# Substitutions in an antibody Fv modelled against PhnA

An arginine projects from a short helical stretch of the target, with acidic residues on either side of it in the sequence. Together with a nearby histidine and exposed tryptophans, it marks the site addressed here on the PhnA protein from unclassified Deltaproteobacteria. All structures and binding effects below are computational predictions, not experimental measurements.

Target sequence: MARGLDRHRERLEALSLLGKNLTRRAGAKCELCEGTVGKVAALEIPPLPEEPEIERCALLCESCHRVVDGGRLSPDDLRFLETSAWSDLPVVQVMSVRLLRRLAEDSVHWASSLLDSLYLSPEVEEWLKAK

Starting Fv: VH: EVQLVQSGAEVKKPGASVKVSCKASGYTFTSYSMYWVRQAPGQGLEWIGEIFTLVGIANFNEKFKSRATLTVDTSTSTAYLELSSLRSEDTAVYYCARPGPETYWGQGTLVTVSS VL: DIQMTQSPSSLSASVGDRVTITCKASQNIGNTLAWFQQKPGKAPKGLIRSGSTLQSGVPSRFSGSGSGTDFTLTISSLQPEDFATYYCQQSQYSPYTFGQGTKVEIK

This is the structural model for those sequences.
């Protein structure tokens, strides 16, 4: 009981310390849609490493956080994936490909077309294989 | 303010080609795809295709695929539609349109194909 | 190709009337439906996206509803500038087909 709570608290503290560096990397914008409206917050992108790593975190607005967490997709709102899918940041590309795959499963044609044209580095491919 | 400004009207003979331009301003050109749509006189709207402007990859309505080419010049923020082997039934107003959270349309380009 | 069928093809109405236009898709398109207004000699203008989301600058008398195959555009109180042709378009399946249009005329 107490050990599980201590590890949870330690992880939250580690994530808080990354927040400044993450905000600097993101330019205080959502790293998926590049929006500046509303709050942005850090999210760890699975699979989670043993310790939090900035390379596996993203700064996201509320709407992007919701869809990344499995919320319902509205294809017309997600056209920013045309840009984010080509990001040099592996975490951003991973999130983008996961969303595009969900759209393609729903037969959204532009998402399938974009997926067919993407180049994925070995790092991103390995990340996407892990559950 | 987002604007899509198209090239002027064209008159062509059957068998010729036409190239319509669409110059975008007021937004990051490479962040959105561009649609091409046409409207024959007195008729409805027909989607021709789209181009992913960042990478220059196009998808077409199969009806046009053999005769249509979509290209972009990112240095001038301009999209192009080229339609070859023109027929009289290709007479229409041709529009570019940017999809997304807000949809914007060019003013249209009349292409007339007549003998 | 997905067939988009609008009803009615035309209607006559007076200023102040409530106008309802329907659009039916031949297959489930989720909410990937947009509504456009077009006046003679002009380019179409976006009104509604994603079935129900009003585009910026569009008066609140316009509303959209529906998902799947059955969609509705409503004008709660018709104004003189609303006499136009209205089109729906789906963007789920290529080609991204339009409805045949609904002409709204003055009575």
């Amino acid at each position: 009981m107490a050990r599980g709570l201590d590890r949870h608290r330690e992880r939250l503290e580690a994530l808080s310390l990354l927040g400044k560096n993450l905000t600097r990397r993101a330019g205080a914008k959502c790293e998926l849609c590049e929006g500046t409206v509303g709050k942005v917050a850090a999210l760890e992108i699975p699979p989670l490493p043993e310790e939090p790593e900035i390379e596996r975190c993203a700064l996201l607005c509320e709407s992007c956080h919701r869809v990344v967490d499995g919320g319902r997709l509205s294809p017309d709102d997600l056209r920013f994936l045309e840009t984010s899918a080509w990001s040099d940041l592996p975490v951003v590309q991973v999130m983008s490909v996961r969303l595009l795959r969900r759209l393609a499963e729903d037969s959204v044609h532009w998402a399938s077309s974009l997926l067919d044209s993407l180049y994925l580095s070995p790092e991103v491919e390995e990340w996407l294989k892990a559950k | 303010e987002v604007q899509l400004v198209q090239s002027g009207a064209e008159v062509k003979k059957p068998g010729a080609s036409v190239k319509v331009s669409c110059k975008a301003s007021g937004y990051t050109f490479t962040s959105y795809s561009m649609y091409w749509v046409r409207q024959a006189p007195g008729q409805g709207l027909e989607w021709i295709g789209e181009i992913f402007t960042l990478v220059g990859i196009a998808n077409f309505n199969e009806k046009f695929k053999s005769r249509a080419t979509l290209t972009v010049d990112t240095s001038t923020s301009t999209a192009y539609l080229e339609l070859s082997s023109l027929r009289s039934e290709d007479t229409a107003v041709y529009y570019c349109a940017r999809p997304g959270p807000e949809t914007y349309w060019g003013q249209g380009t009349l292409v007339t194909v007549s003998s | 190709d997905i067939q988009m069928t609008q009803s009615p093809s035309s209607l006559s109405a007076s200023v102040g009337d409530r106008v309802t236009i329907t659009c039916k898709a031949s297959q489930n398109i989720g909410n990937t439906l947009a509504w456009f207004q077009q006046k003679p000699g002009k380019a179409p203008k976006g009104l509604i996206r994603s079935g129900s989301t009003l585009q910026s600058g569009v008066p609140s008398r316009f509303s959209g509803s529906g998902s799947g195959t059955d969609f509705t555009l409503t004008i709660s109180s018709l104004q003189p500038e609303d006499f136009a042709t209205y089109y729906c378009q789906q963007s789920q399946y290529s080609p991204y087909t339009f409805g045949q249009g609904t002409k709204v005329e003055i009575k």

Binder residues carry the prefix HC (heavy chain) or LC (light chain), and residues without a prefix belong to the target. Numbering is sequential along each chain. Each trial makes one substitution in the template, meaning the best design so far.

In the starting model, HC S33 and HC E50 engage the arginine, R79, while CDR-H2 covers a hydrophobic patch around W86, W110 and L114. The light chain meets P75 through D77 and the stretch from D106 to H109.

## Trial 1: HC P101→I

HC P101, in CDR-H3, only grazes D76. The binder with HC P101→I should bind the target less avidly than the template, and the substitution is dropped.

Isoleucine makes no more of D76 than proline does, and LC N31 gains a hydrogen bond to S74. These contacts do not explain the decline. Proline's restraint on the loop backbone may be what matters.

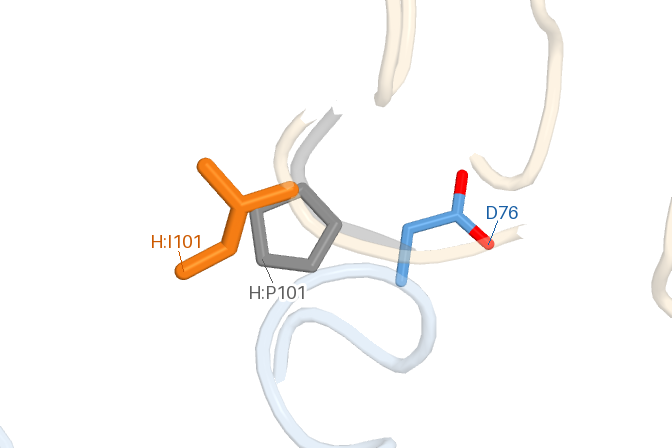
HC P101→I beside target D76, with the old side chain in gray, the new one in orange and the target in blue. Here and below, any dashes link polar atoms that lie close in one sampled model; the description keeps to bonds found in a majority of the models.

## Trial 2: HC F52→Q

HC F52, in CDR-H2, lies against E82, W110, S113 and L114. For the HC F52→Q variant, the interface is predicted to bind worse, so phenylalanine stays.

Glutamine only brushes E82, W86 and L114. HC S33 loses its hydrogen bond to R79, HC N59 lets go of H109 and S113, and HC E50 comes close to the like charge of E82. HC L54 does reach T83. The aromatic ring probably both covers the hydrophobic patch and keeps its polar neighbors aligned.

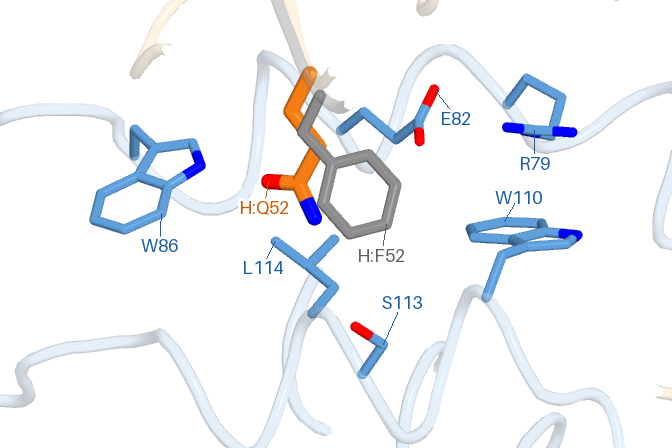
HC F52→Q with target R79, E82, W86, W110, S113 and L114.

## Trial 3: LC S94→A

LC S94, in CDR-L3, rests against H109. Set against the template, the LC S94→A variant has equivalent predicted binding and is not adopted.

Alanine keeps the same contact, suggesting that the serine hydroxyl contributes little.

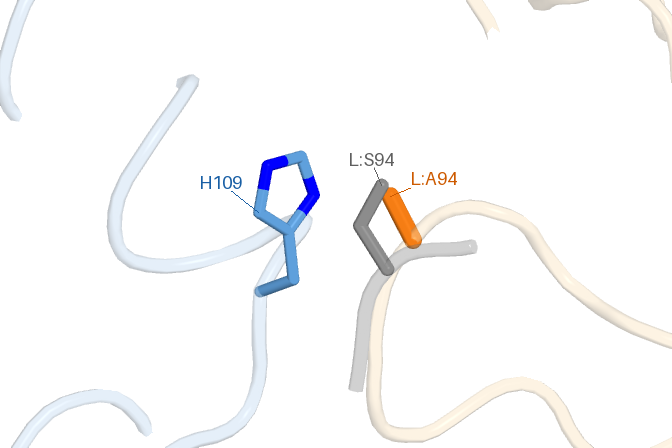
LC S94→A beside target H109.

## Trial 4: LC S94→N

The same serine, touching H109 without a hydrogen bond, now becomes asparagine. LC S94→N is predicted to be a stronger binder and becomes the template.

Asparagine retains the contact and adds a hydrogen bond to H109. LC Y96 now leans on that histidine while HC N59 withdraws from it, and HC L54 meets T83. The amide probably reaches a polar partner that serine is too short to use and alanine cannot bond with.

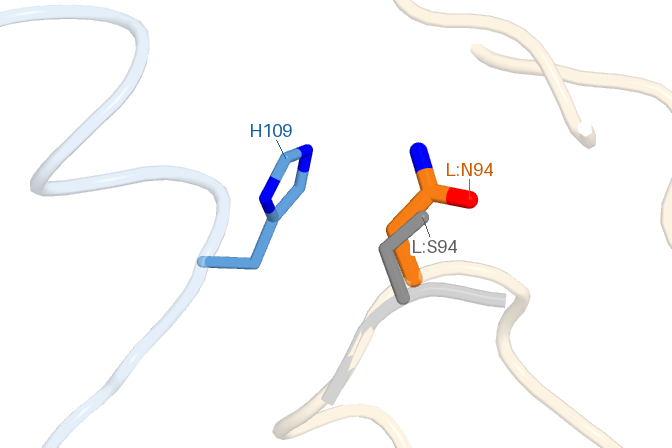
LC S94→N beside target H109.

## Trial 5: LC Y93→Q

LC Y93, also in CDR-L3, sits against the loop residue S107. With LC Y93→Q, the binder should hold the target less avidly, and the template keeps its tyrosine.

Glutamine leaves S107 and scarcely reaches H109. LC Q92 also loses S107, the bond from LC N94 to H109 breaks, and HC N59 replaces LC Y96 against the histidine. The tyrosine ring seems to help seat the whole of CDR-L3.

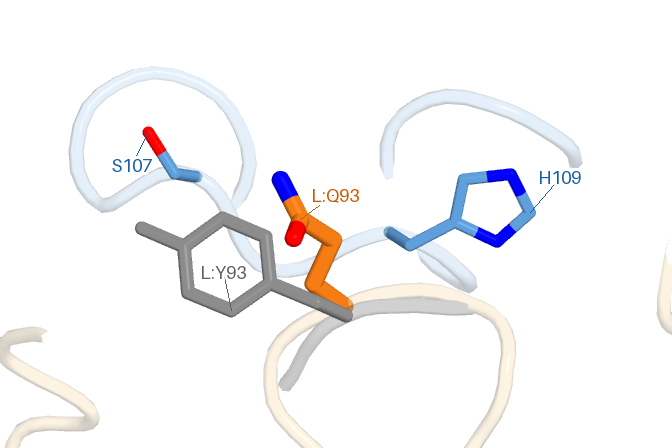
LC Y93→Q with target S107 and H109.

## Trial 6: HC G100→A

HC G100, in CDR-H3, makes only glancing contact with D76 and R79. The HC G100→A interface is computed to bind better, and the substitution is carried forward.

The new methyl group nestles against D76. It plausibly fills a small gap, and alanine may also reduce the flexibility of the loop.

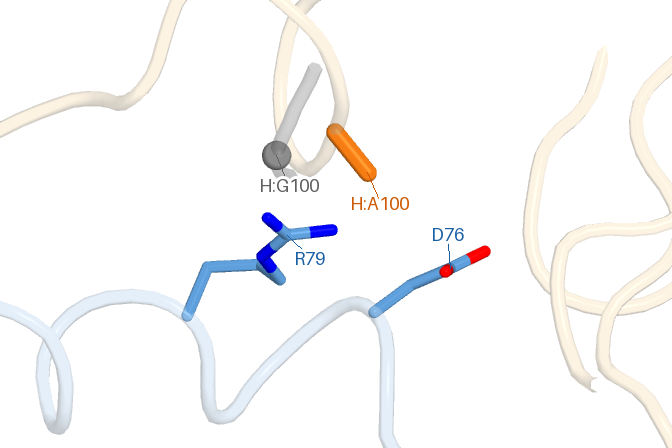
HC G100→A with target D76 and R79.

## Trial 7: HC Y32→I

HC Y32, in CDR-H1, is at the edge of contact with E82. Compared with the template, the HC Y32→I variant has better predicted binding and takes its place.

Isoleucine presses against R79, HC A100 shifts from D76 to R79, and HC Y35 gains a hydrogen bond to the same arginine. LC S50 loses a hydrogen bond to S74. Arginine offers a nonpolar stem as well as a charged tip, and closer enclosure of this side chain is the likely benefit.

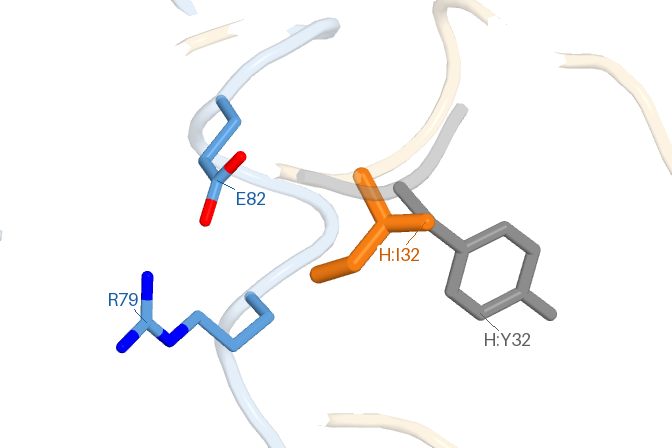
HC Y32→I with target R79 and E82.

## Trial 8: HC Y35→D

HC Y35, in CDR-H1, now hydrogen-bonds to R79. HC Y35→D is expected to be an equally effective binder, and the template is unchanged.

Aspartate makes no stable contact with the target, probably being too short to pair with R79. The tyrosine's hydrogen bond thus appears dispensable, perhaps because HC S33 and HC E50 already engage the arginine.

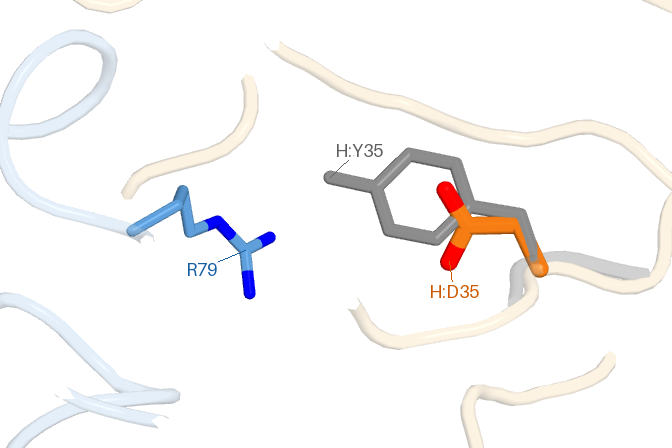
HC Y35→D near target R79.

## Trial 9: LC T32→W

LC T32, in CDR-L1, lies against P75. The binder with LC T32→W should bind less avidly than the template, so threonine is retained.

Tryptophan spreads across P75, L103 and V108, and LC N31 and LC S50 also come against P75. However, LC N31 loses the hydrogen bond to S74 that it makes in the current template. The contacts alone do not account for the result, although the bulky ring may crowd its surroundings.

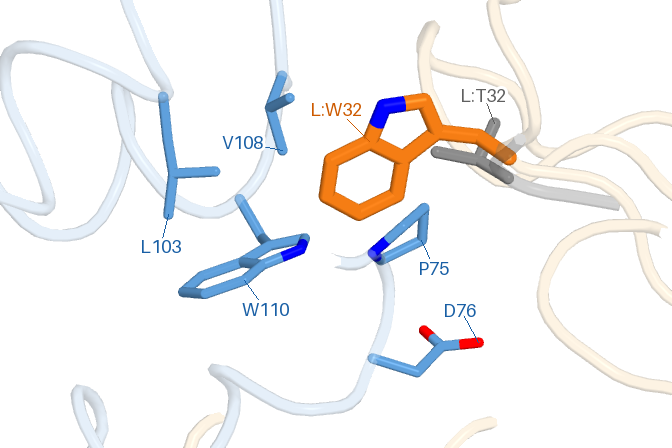
LC T32→W with target P75, D76, L103, V108 and W110.

## Trial 10: LC Q92→R

LC Q92, in CDR-L3, touches S107 and V108, hydrogen-bonds to the backbone of D106, and forms a backbone-to-backbone bond with H109. For LC Q92→R, the modelled interface binds no differently, and glutamine stays.

Arginine preserves the hydrogen bonds but gives up the contact with S107 and V108, and it forms no salt bridge with D106. The bonds to the target's backbone may be the main contribution here.

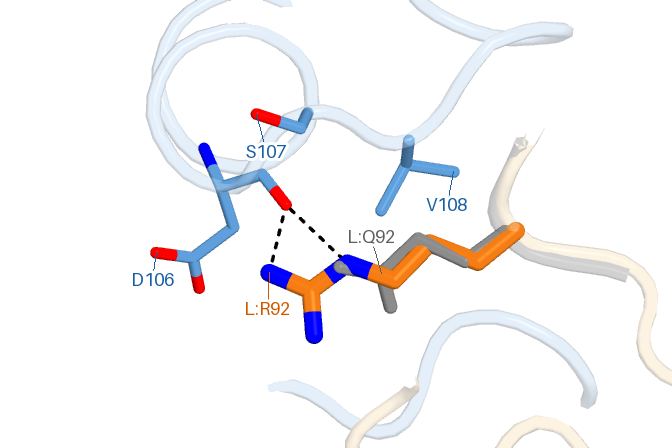
LC Q92→R with target D106, S107 and V108.

## Trial 11: HC V55→I

HC V55, in CDR-H2, rests on W86. The HC V55→I variant is judged equivalent to the template in predicted binding and is set aside.

Isoleucine lies on the same tryptophan, and LC S50 regains its hydrogen bond to S74. The extra carbon finds no new partner, so valine seems to be large enough.

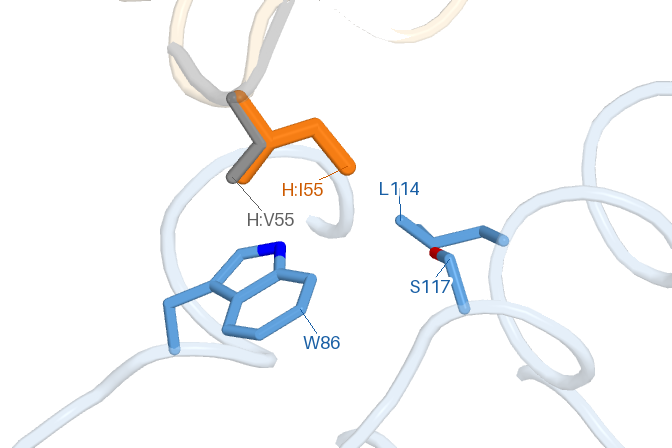
HC V55→I with target W86, L114 and S117.

## Trial 12: HC S33→K

HC S33, in CDR-H1, hydrogen-bonds to R79 and E82, and also holds E82 through its backbone. HC S33→K is predicted to be a far weaker binder and is rejected.

The variant cannot be placed reliably on the target, so its contacts are unknown. Although lysine could in principle pair with E82, it probably overfills this position and brings a positive charge too close to R79.

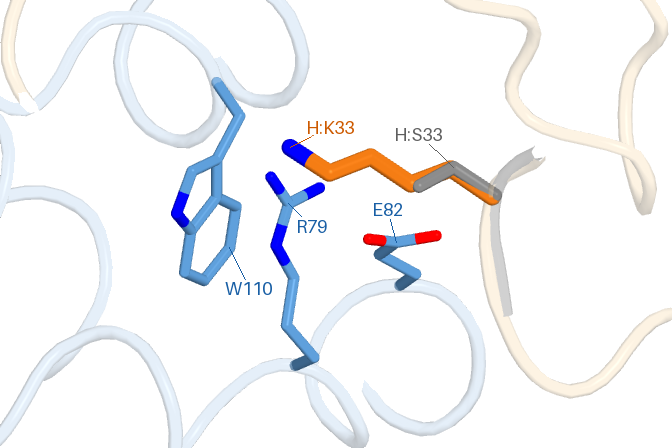
HC S33→K laid onto the earlier design's pose, with target R79, E82 and W110.

## Trial 13: LC S50→K

LC S50, in CDR-L2, hydrogen-bonds to D76. With LC S50→K, the binder should bind about as avidly as the template, which is kept.

Lysine lies along D76 and D77 and forms a salt bridge with D77, but the hydrogen bond to D76 is gone. The ion pair may add little because LC R49 already pairs with D77.

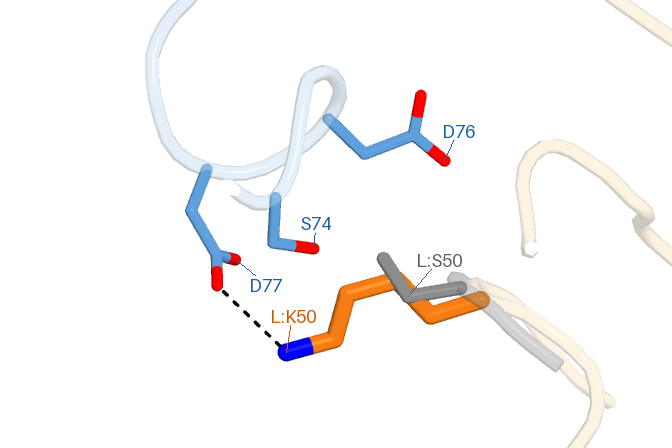
LC S50→K with target S74, D76 and D77.

## Trial 14: LC S50→T

The same serine, with its hydrogen bond to D76, is replaced by threonine. The LC S50→T interface is predicted to bind no differently, and serine remains.

Threonine touches D76 without the hydrogen bond. Taken with the lysine result, this suggests that the position tolerates several ways of meeting the acidic pair.

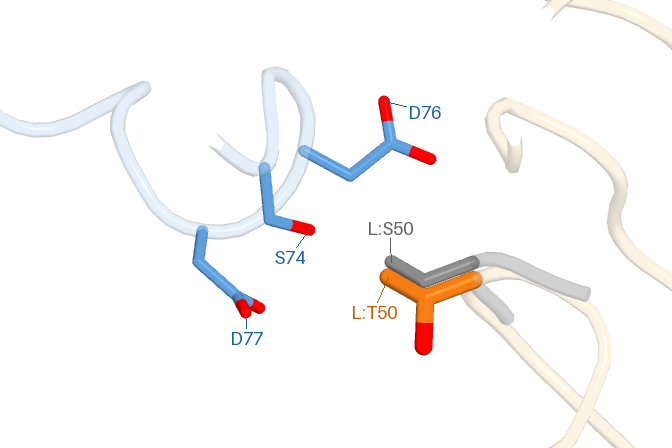
LC S50→T with target S74, D76 and D77.

## Final design

The best design is the template established in trial 7, which carries HC Y32→I/HC G100→A/LC S94→N. It is predicted to bind far better than the starting Fv, and its interface is modelled with confidence.

Final Fv: VH: EVQLVQSGAEVKKPGASVKVSCKASGYTFTSISMYWVRQAPGQGLEWIGEIFTLVGIANFNEKFKSRATLTVDTSTSTAYLELSSLRSEDTAVYYCARPAPETYWGQGTLVTVSS VL: DIQMTQSPSSLSASVGDRVTITCKASQNIGNTLAWFQQKPGKAPKGLIRSGSTLQSGVPSRFSGSGSGTDFTLTISSLQPEDFATYYCQQSQYNPYTFGQGTKVEIK

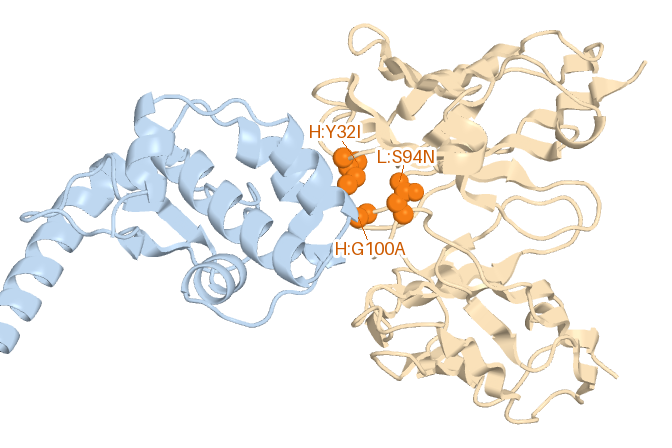
The final complex, with the target in pale blue, the binder in pale orange and the side chains that differ from the start as orange spheres.

## What the predictions favor against this target

The predictions favor close enclosure of R79, with aliphatic side chains at HC 32 and HC 100 and a small polar residue at HC 33 that also bonds to E82. The salt bridges from HC E50 to R79 and from LC R49 to D77 are present in both the starting and final models, but neither position was varied.

The patch around W110 and L114 favors an aromatic ring at HC 52, while valine or isoleucine at HC 55 serves equally on W86. Along D106 to H109, the preferred arrangement combines hydrogen bonds from LC 92 to the target's backbone, tyrosine at LC 93, and an amide at LC 94 that reaches the histidine.

The models disfavor lysine at HC 33 most strongly. They also argue against glutamine in place of the rings at HC 52 and LC 93, tryptophan at LC 32, and isoleucine in place of HC P101. Added charge at HC 35, LC 50 or LC 92 brings no predicted gain, even where it forms a new salt bridge.